The target was a STAS domain-containing protein: MSVSSEQVNHGKECIIRIGDRLVYRLYREFRQAYTDCDPATELITVDLQNTRYIDSSALGMMLLLKKHARDNQRQIRMINVSDTILRAFEIVQLDTQFDISSSTTEKRQHAT

The starting antibody Fv, numbered sequentially along each chain, was: VH: EVQLVQSGAEVKKPGASVKVSCKASGYTFTDYRMHWVRQAPGQGLEWMGRINPDDGLTNYAQKFQGRVTMTRDTSISTAYMELSRLRSDDTAVYYCARPGLDYWGQGTLVTVSS VL: QSVLTQPPSVSEAPRQRVTISCSGSSSNIGKSAVHWYQQLPGKAPKLLIYYNNQRPAGVSDRFSGSKSGTSASLAISGLQSEDEADYYCAAVDAKTLYWVFGGGTKLTVL

All structures and effects on binding described here came from computational prediction, and none from experiment.

In the first trial, the binder bearing heavy-chain Y32R + light-chain Y50H was predicted to engage the target less tightly than the starting design, which remained the running best. The changes replaced tyrosines in CDR-H1 and the light-chain framework. Neither design could be placed reliably on the target, so contacts offered no explanation.

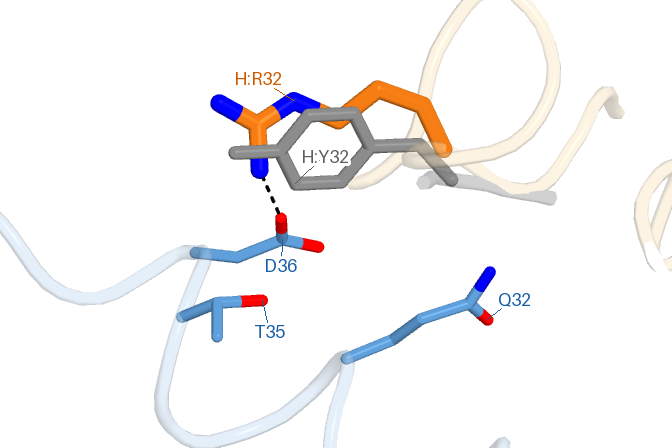
Heavy-chain Y32R near target Q32, T35 and D36, with the old binder laid onto the new pose, the old side chain gray, the new one orange and target residues blue. Only one of the repeated predictions is pictured each time, with dashes for its possible hydrogen bonds; the discussion ignores those that don't recur across predictions.

Compared with the running best, the binder carrying heavy-chain N59S + light-chain Y50F showed a loss of predicted affinity. This trial shortened a polar side chain in CDR-H2 and removed the framework tyrosine's hydroxyl. The binding geometry stayed uncertain, and neither change could be singled out.

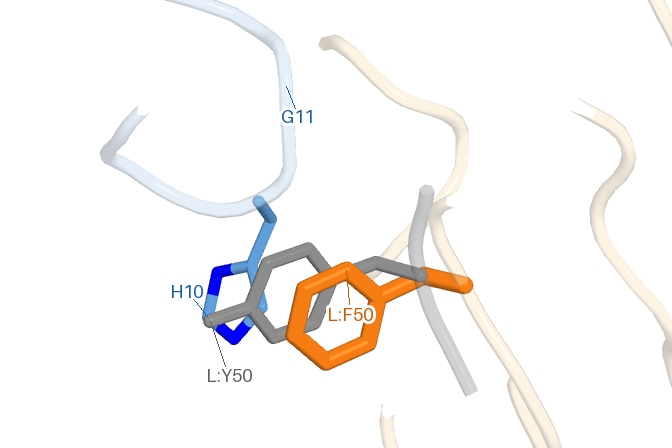
Light-chain Y50F beside target H10 and G11.

When heavy-chain Y32S was applied, predicted binding went down. Because this change stood alone, it suggested that the large aromatic side chain served CDR-H1 better than a small polar one, although no dependable model of the complex showed why.

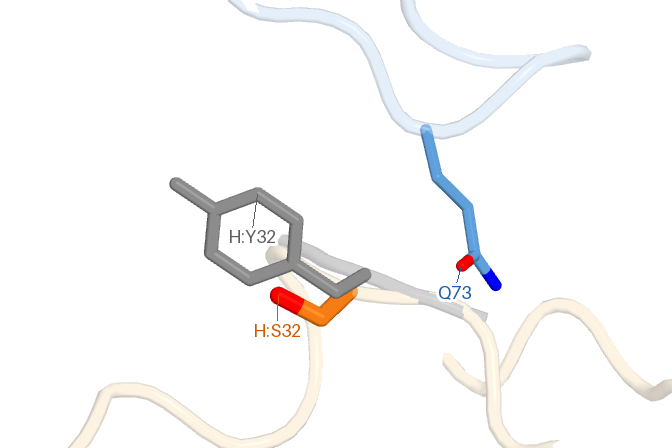
Heavy-chain Y32S near target Q73, with the old binder superimposed on the new pose.

The binder bearing heavy-chain D31L + P99H was predicted to engage the target less tightly than the running best. Leucine removed a negative charge from CDR-H1, and histidine replaced a rigid proline in CDR-H3. The binder still found no well-defined orientation, leaving the loss unexplained.

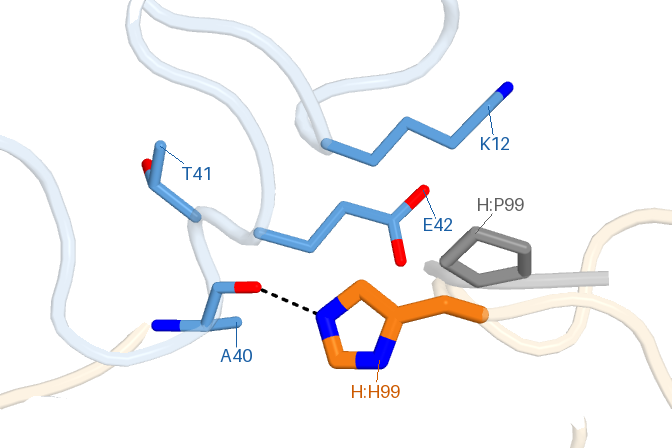
Heavy-chain P99H with target K12, A40, T41 and E42.

Relative to the running best, the binder carrying heavy-chain D31G + P99F showed a large gain in predicted affinity, and both changes were kept. A well-defined complex now emerged. The backbone of heavy-chain G31 hydrogen-bonded to target R77, while heavy-chain F99 lay against target N9, K12, E13, E42 and L43. A phenyl ring plausibly suited the leucine and the hydrocarbon stretches of the charged side chains, and glycine may have let CDR-H1 bend toward the target. The trial did not separate their contributions.

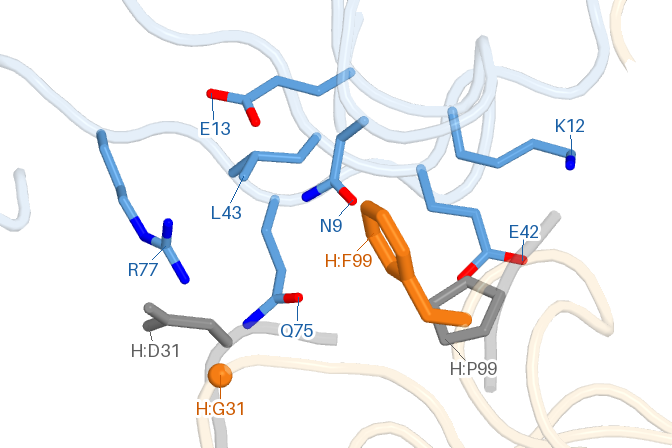
Heavy-chain D31G + P99F among target N9, K12, E13, E42, L43, Q75 and R77.

With heavy-chain D54E + light-chain Y51N applied, predicted binding went up, giving a new running best. In CDR-H2, heavy-chain D54 had grazed target Q75, whereas the longer glutamate approached the like charge of target D99. In CDR-L2, light-chain Y51 had rested against target Q7, G11 and D38, whereas asparagine only brushed Q7, H10 and G11. Hydrogen bonds from the heavy-chain G100 backbone to target K12 and from light-chain S32 to target D38 also disappeared. These seemingly unfavorable shifts did not explain the gain.

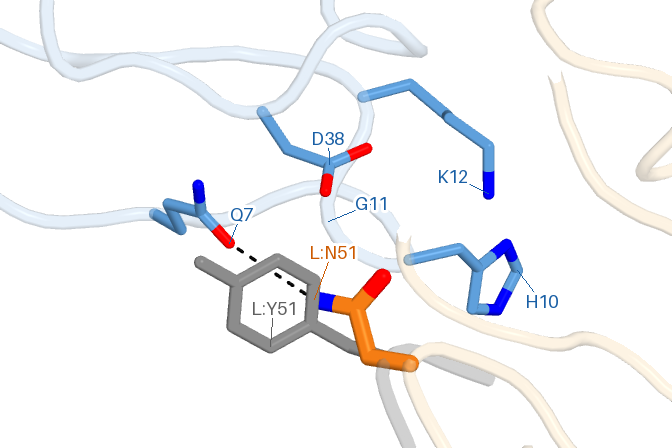
Light-chain Y51N with target Q7, H10, G11, K12 and D38.

The binder bearing heavy-chain R98K was predicted to engage the target more tightly than the running best, and replaced it. This CDR-H3 arginine had only skimmed target N9, and lysine made no persistent contact. Nearby, however, heavy-chain G100 recovered its backbone hydrogen bond to target K12, while heavy-chain D102 gained a hydrogen bond to target H10 and a salt bridge with K12. The benefit therefore appeared indirect: lysine may have let the loop settle differently while preserving its charge.

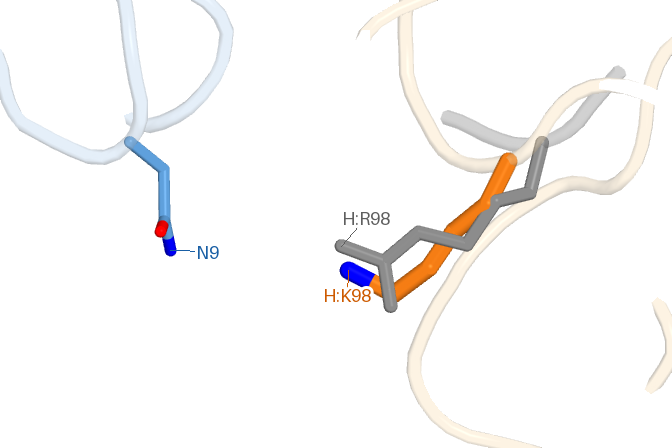
Heavy-chain R98K near target N9.

In comparison to the running best, the binder carrying heavy-chain G100A + light-chain V92E showed a large loss of predicted affinity and could no longer be placed reliably. The backbone of heavy-chain G100 had hydrogen-bonded to target K12 and E42, and light-chain V92 in CDR-L3 had covered target P39 and A40. An added methyl group could have crowded the loop, or glutamate could have been poorly accommodated on that nonpolar patch.

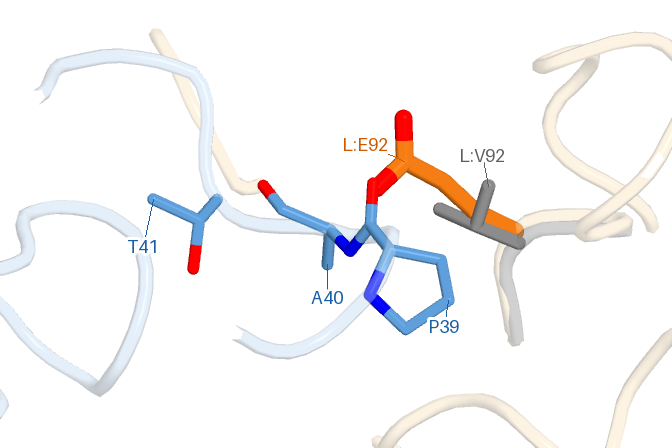
Light-chain V92E near target P39, A40 and T41, with the variant laid onto the earlier design's pose.

When heavy-chain Y32T + D102F was applied, predicted binding fell sharply and the binding geometry became uncertain. Heavy-chain Y32 had made only glancing contact with target N9, L43, Q75 and R77, whereas D102 had held target H10 and K12 through polar interactions. Phenylalanine could not reproduce those bonds, though either change might have contributed.

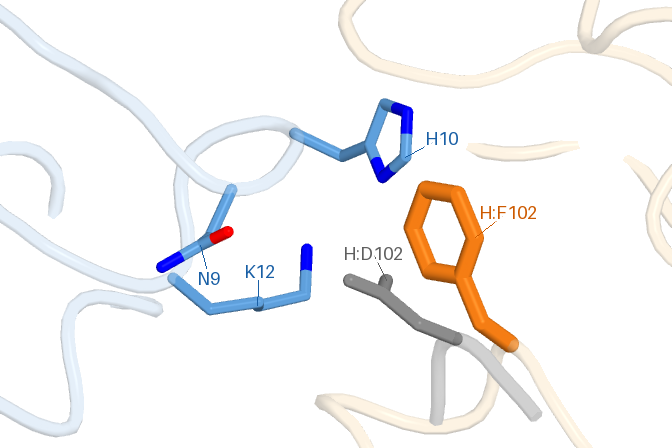
Heavy-chain D102F with target N9, H10 and K12.

The binder bearing light-chain A94V + L97T, both in CDR-L3, was predicted to engage the target less tightly than the running best. Valine made fuller contact with target P39 than alanine had, while threonine kept leucine's contact with target Q73 but lost N72. Elsewhere, light-chain P56 reached target H10, but target Q73 lost its hydrogen bond from heavy-chain R50 and its packing with heavy-chain N59. The losses around N72 and Q73 may have outweighed the additions.

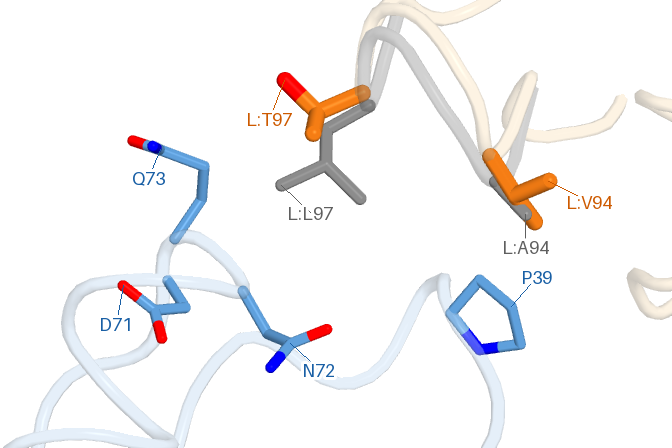
Light-chain A94V + L97T with target P39, D71, N72 and Q73.

Against the running best, the binder carrying heavy-chain D102N showed a large loss of predicted affinity. Asparagine retained aspartate's approximate size and could still form hydrogen bonds, yet the complex lost its defined arrangement. This close comparison pointed to the negative charge, and its salt bridge with target K12, as the important feature.

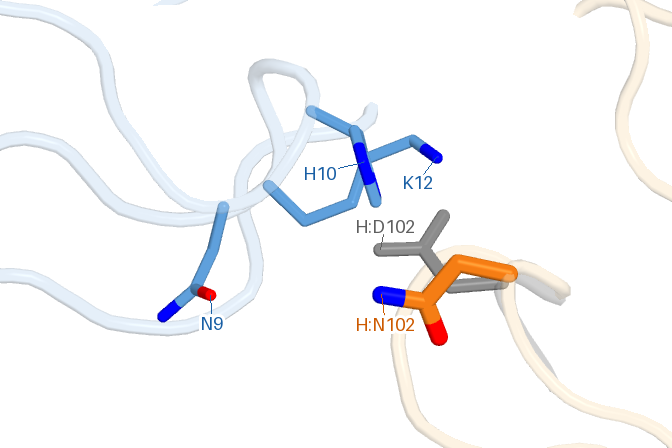
Heavy-chain D102N near target N9, H10 and K12, with the variant superimposed on the earlier design's pose.

With heavy-chain D102Y applied, predicted binding went down steeply, and no reliable placement remained. Tyrosine offered a hydroxyl and a ring that might have stacked on target H10, but these apparently could not substitute for a compact carboxylate beside K12.

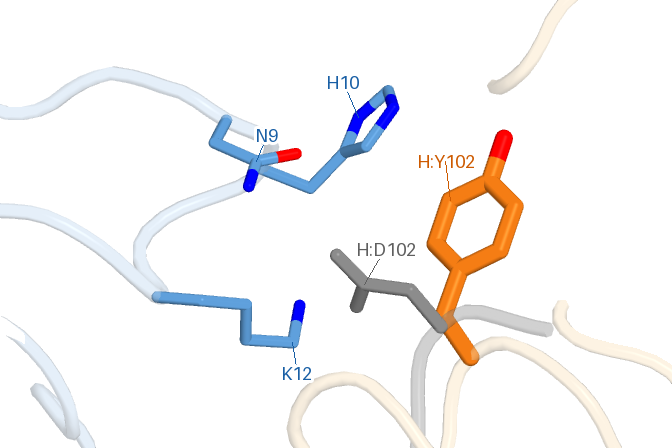
Heavy-chain D102Y beside target N9, H10 and K12.

The binder bearing heavy-chain Y32T + N59T was predicted to engage the target far less tightly than the running best. Heavy-chain T32 exchanged tyrosine's faint contacts for a hydrogen bond to target E42, and T59 kept the hydrogen bond to target Q73 but lost the accompanying packing. Heavy-chain F99 lost contact with target E13, and heavy-chain E54 no longer lay near target D99. These mixed shifts hardly explained so large a loss, although every variant lacking heavy-chain Y32 had fared poorly.

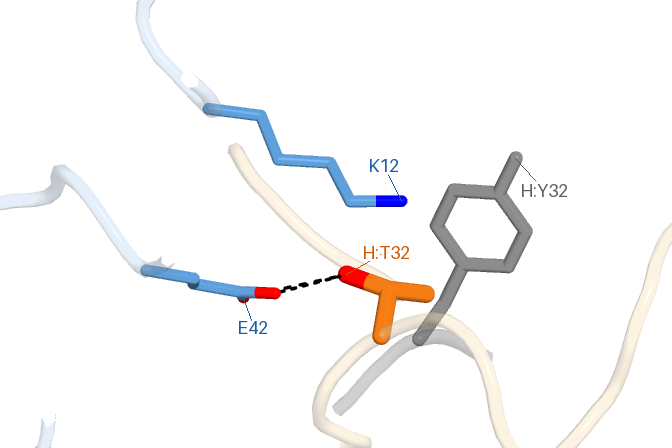
Heavy-chain Y32T near target K12 and E42, with the old binder laid onto the new pose.

Compared with the running best, the binder carrying heavy-chain H35S + D102H showed a large loss of predicted affinity, and its orientation became unresolved. Heavy-chain H35 in CDR-H1 had hydrogen-bonded to target E42, which serine was probably too short to reach. Histidine at heavy-chain position 102 again removed the charge paired with target K12, so the cost of H35S itself remained unknown.

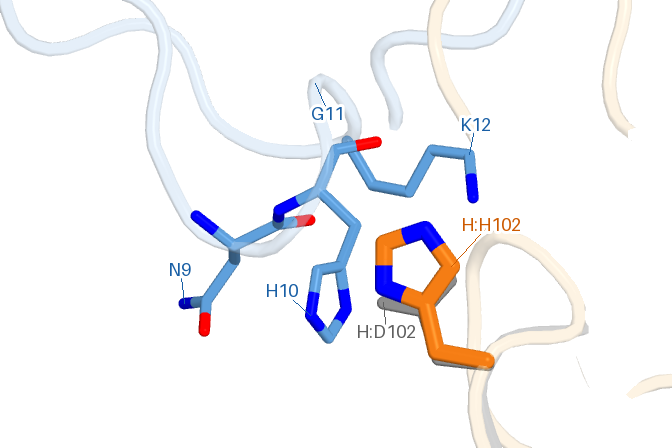
Heavy-chain D102H near target N9, H10, G11 and K12, with the variant laid onto the earlier design's pose.

When heavy-chain R33I was applied, predicted binding went up, and the change was carried forward. The CDR-H1 arginine had hydrogen-bonded to the backbone of target E42 and Q73 and lain along those residues and R74. Isoleucine instead fitted against target E42 and Q75, and neighboring heavy-chain Y32 gained a backbone hydrogen bond to Q75. Target Q73 lost its hydrogen bond from heavy-chain R50 and its contact with light-chain L97. A compact, branched side chain may have compensated by seating the loop better against the target strand.

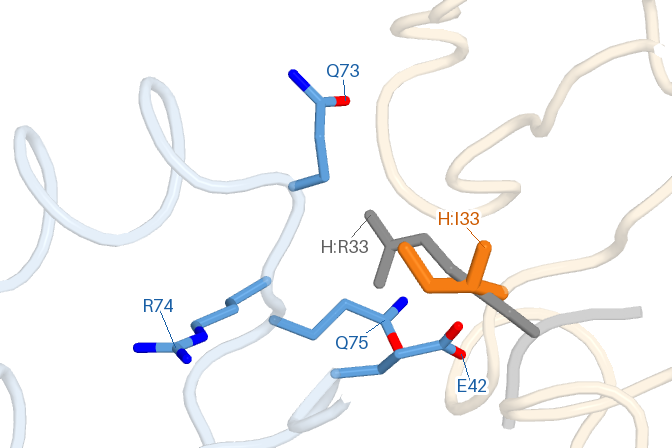
Heavy-chain R33I with target E42, Q73, R74 and Q75.

The binder bearing heavy-chain I33A + light-chain S32T was predicted to engage the target much less tightly than the running best, with no settled geometry. Alanine removed most of the side chain that had met target E42 and Q75, while threonine added bulk where the CDR-L1 serine had touched target P39. Either a cavity or crowding could have been responsible.

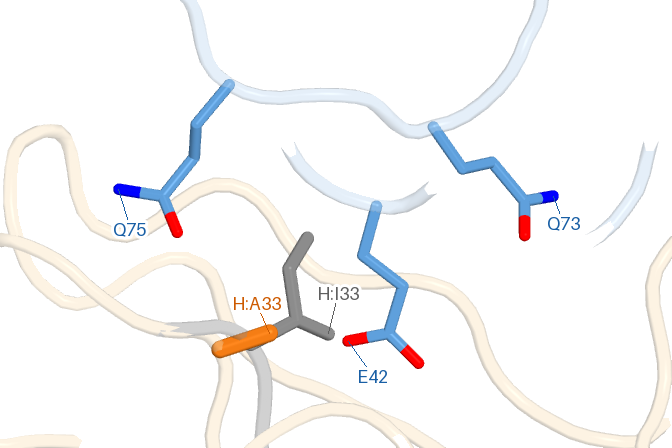
Heavy-chain I33A with target E42, Q73 and Q75.

Relative to the running best, the binder carrying light-chain L97V showed essentially no change in predicted affinity and was not retained. Leucine had rested on target N72, and valine met both N72 and Q73. The position seemed to tolerate either aliphatic side chain.

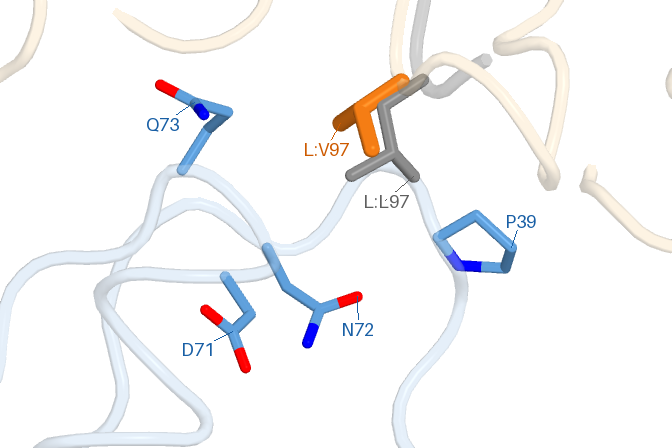
Light-chain L97V with target P39, D71, N72 and Q73.

With heavy-chain F99Y applied, predicted binding went down. Tyrosine still contacted target N9, K12 and E42 and added a hydrogen bond to the K12 backbone, but it lost contact with L43. The backbone hydrogen bond from heavy-chain Y32 to target Q75 also vanished. Accommodating the hydroxyl may have displaced the ring from its nonpolar seat.

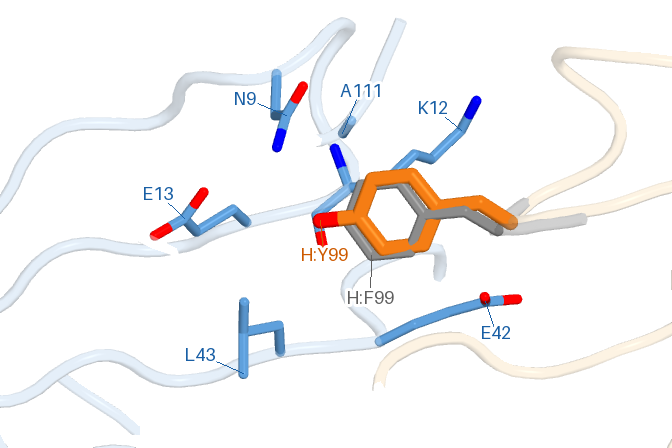
Heavy-chain F99Y among target N9, K12, E13, E42, L43 and A111.

The best design overall carried heavy-chain D31G + R33I + D54E + R98K + P99F and light-chain Y51N. It had a confidently modelled interface and was predicted to bind far better than the starting design. Its sequence was: VH: EVQLVQSGAEVKKPGASVKVSCKASGYTFTGYIMHWVRQAPGQGLEWMGRINPEDGLTNYAQKFQGRVTMTRDTSISTAYMELSRLRSDDTAVYYCAKFGLDYWGQGTLVTVSS VL: QSVLTQPPSVSEAPRQRVTISCSGSSSNIGKSAVHWYQQLPGKAPKLLIYNNNQRPAGVSDRFSGSKSGTSASLAISGLQSEDEADYYCAAVDAKTLYWVFGGGTKLTVL

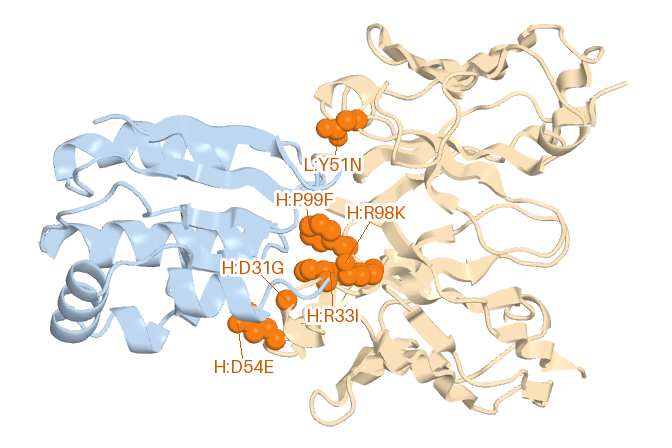
The whole final complex, with the target pale blue, the binder pale orange and side chains that differ from the start as orange spheres.

The predictions favored a binder anchored by CDR-H3 around target H10, K12, E42 and L43. On the heavy chain, this meant phenylalanine at 99 for packing, glycine at 100 for backbone hydrogen bonds and, most clearly, negatively charged aspartate at 102, with lysine preferred to arginine at 98. In CDR-H1, they favored tyrosine at 32 and a branched nonpolar side chain at 33, with the backbone of residues 30 to 32 bonding to target Q75 and R77, and heavy-chain H35 bonding to target E42. The light chain supplied largely nonpolar support, with L47 and Y50 against target H10, V92 against target P39 and A40, and W99 against target K12 and A40.

The predictions disfavored neutralizing heavy-chain D102, replacing heavy-chain Y32 or adding a hydroxyl to heavy-chain F99. Shrinking heavy-chain I33, enlarging heavy-chain G100 and charging light-chain V92 also looked risky, though each was tested only alongside another change. An added hydrogen bond did not ensure better predicted binding when existing packing was lost with it.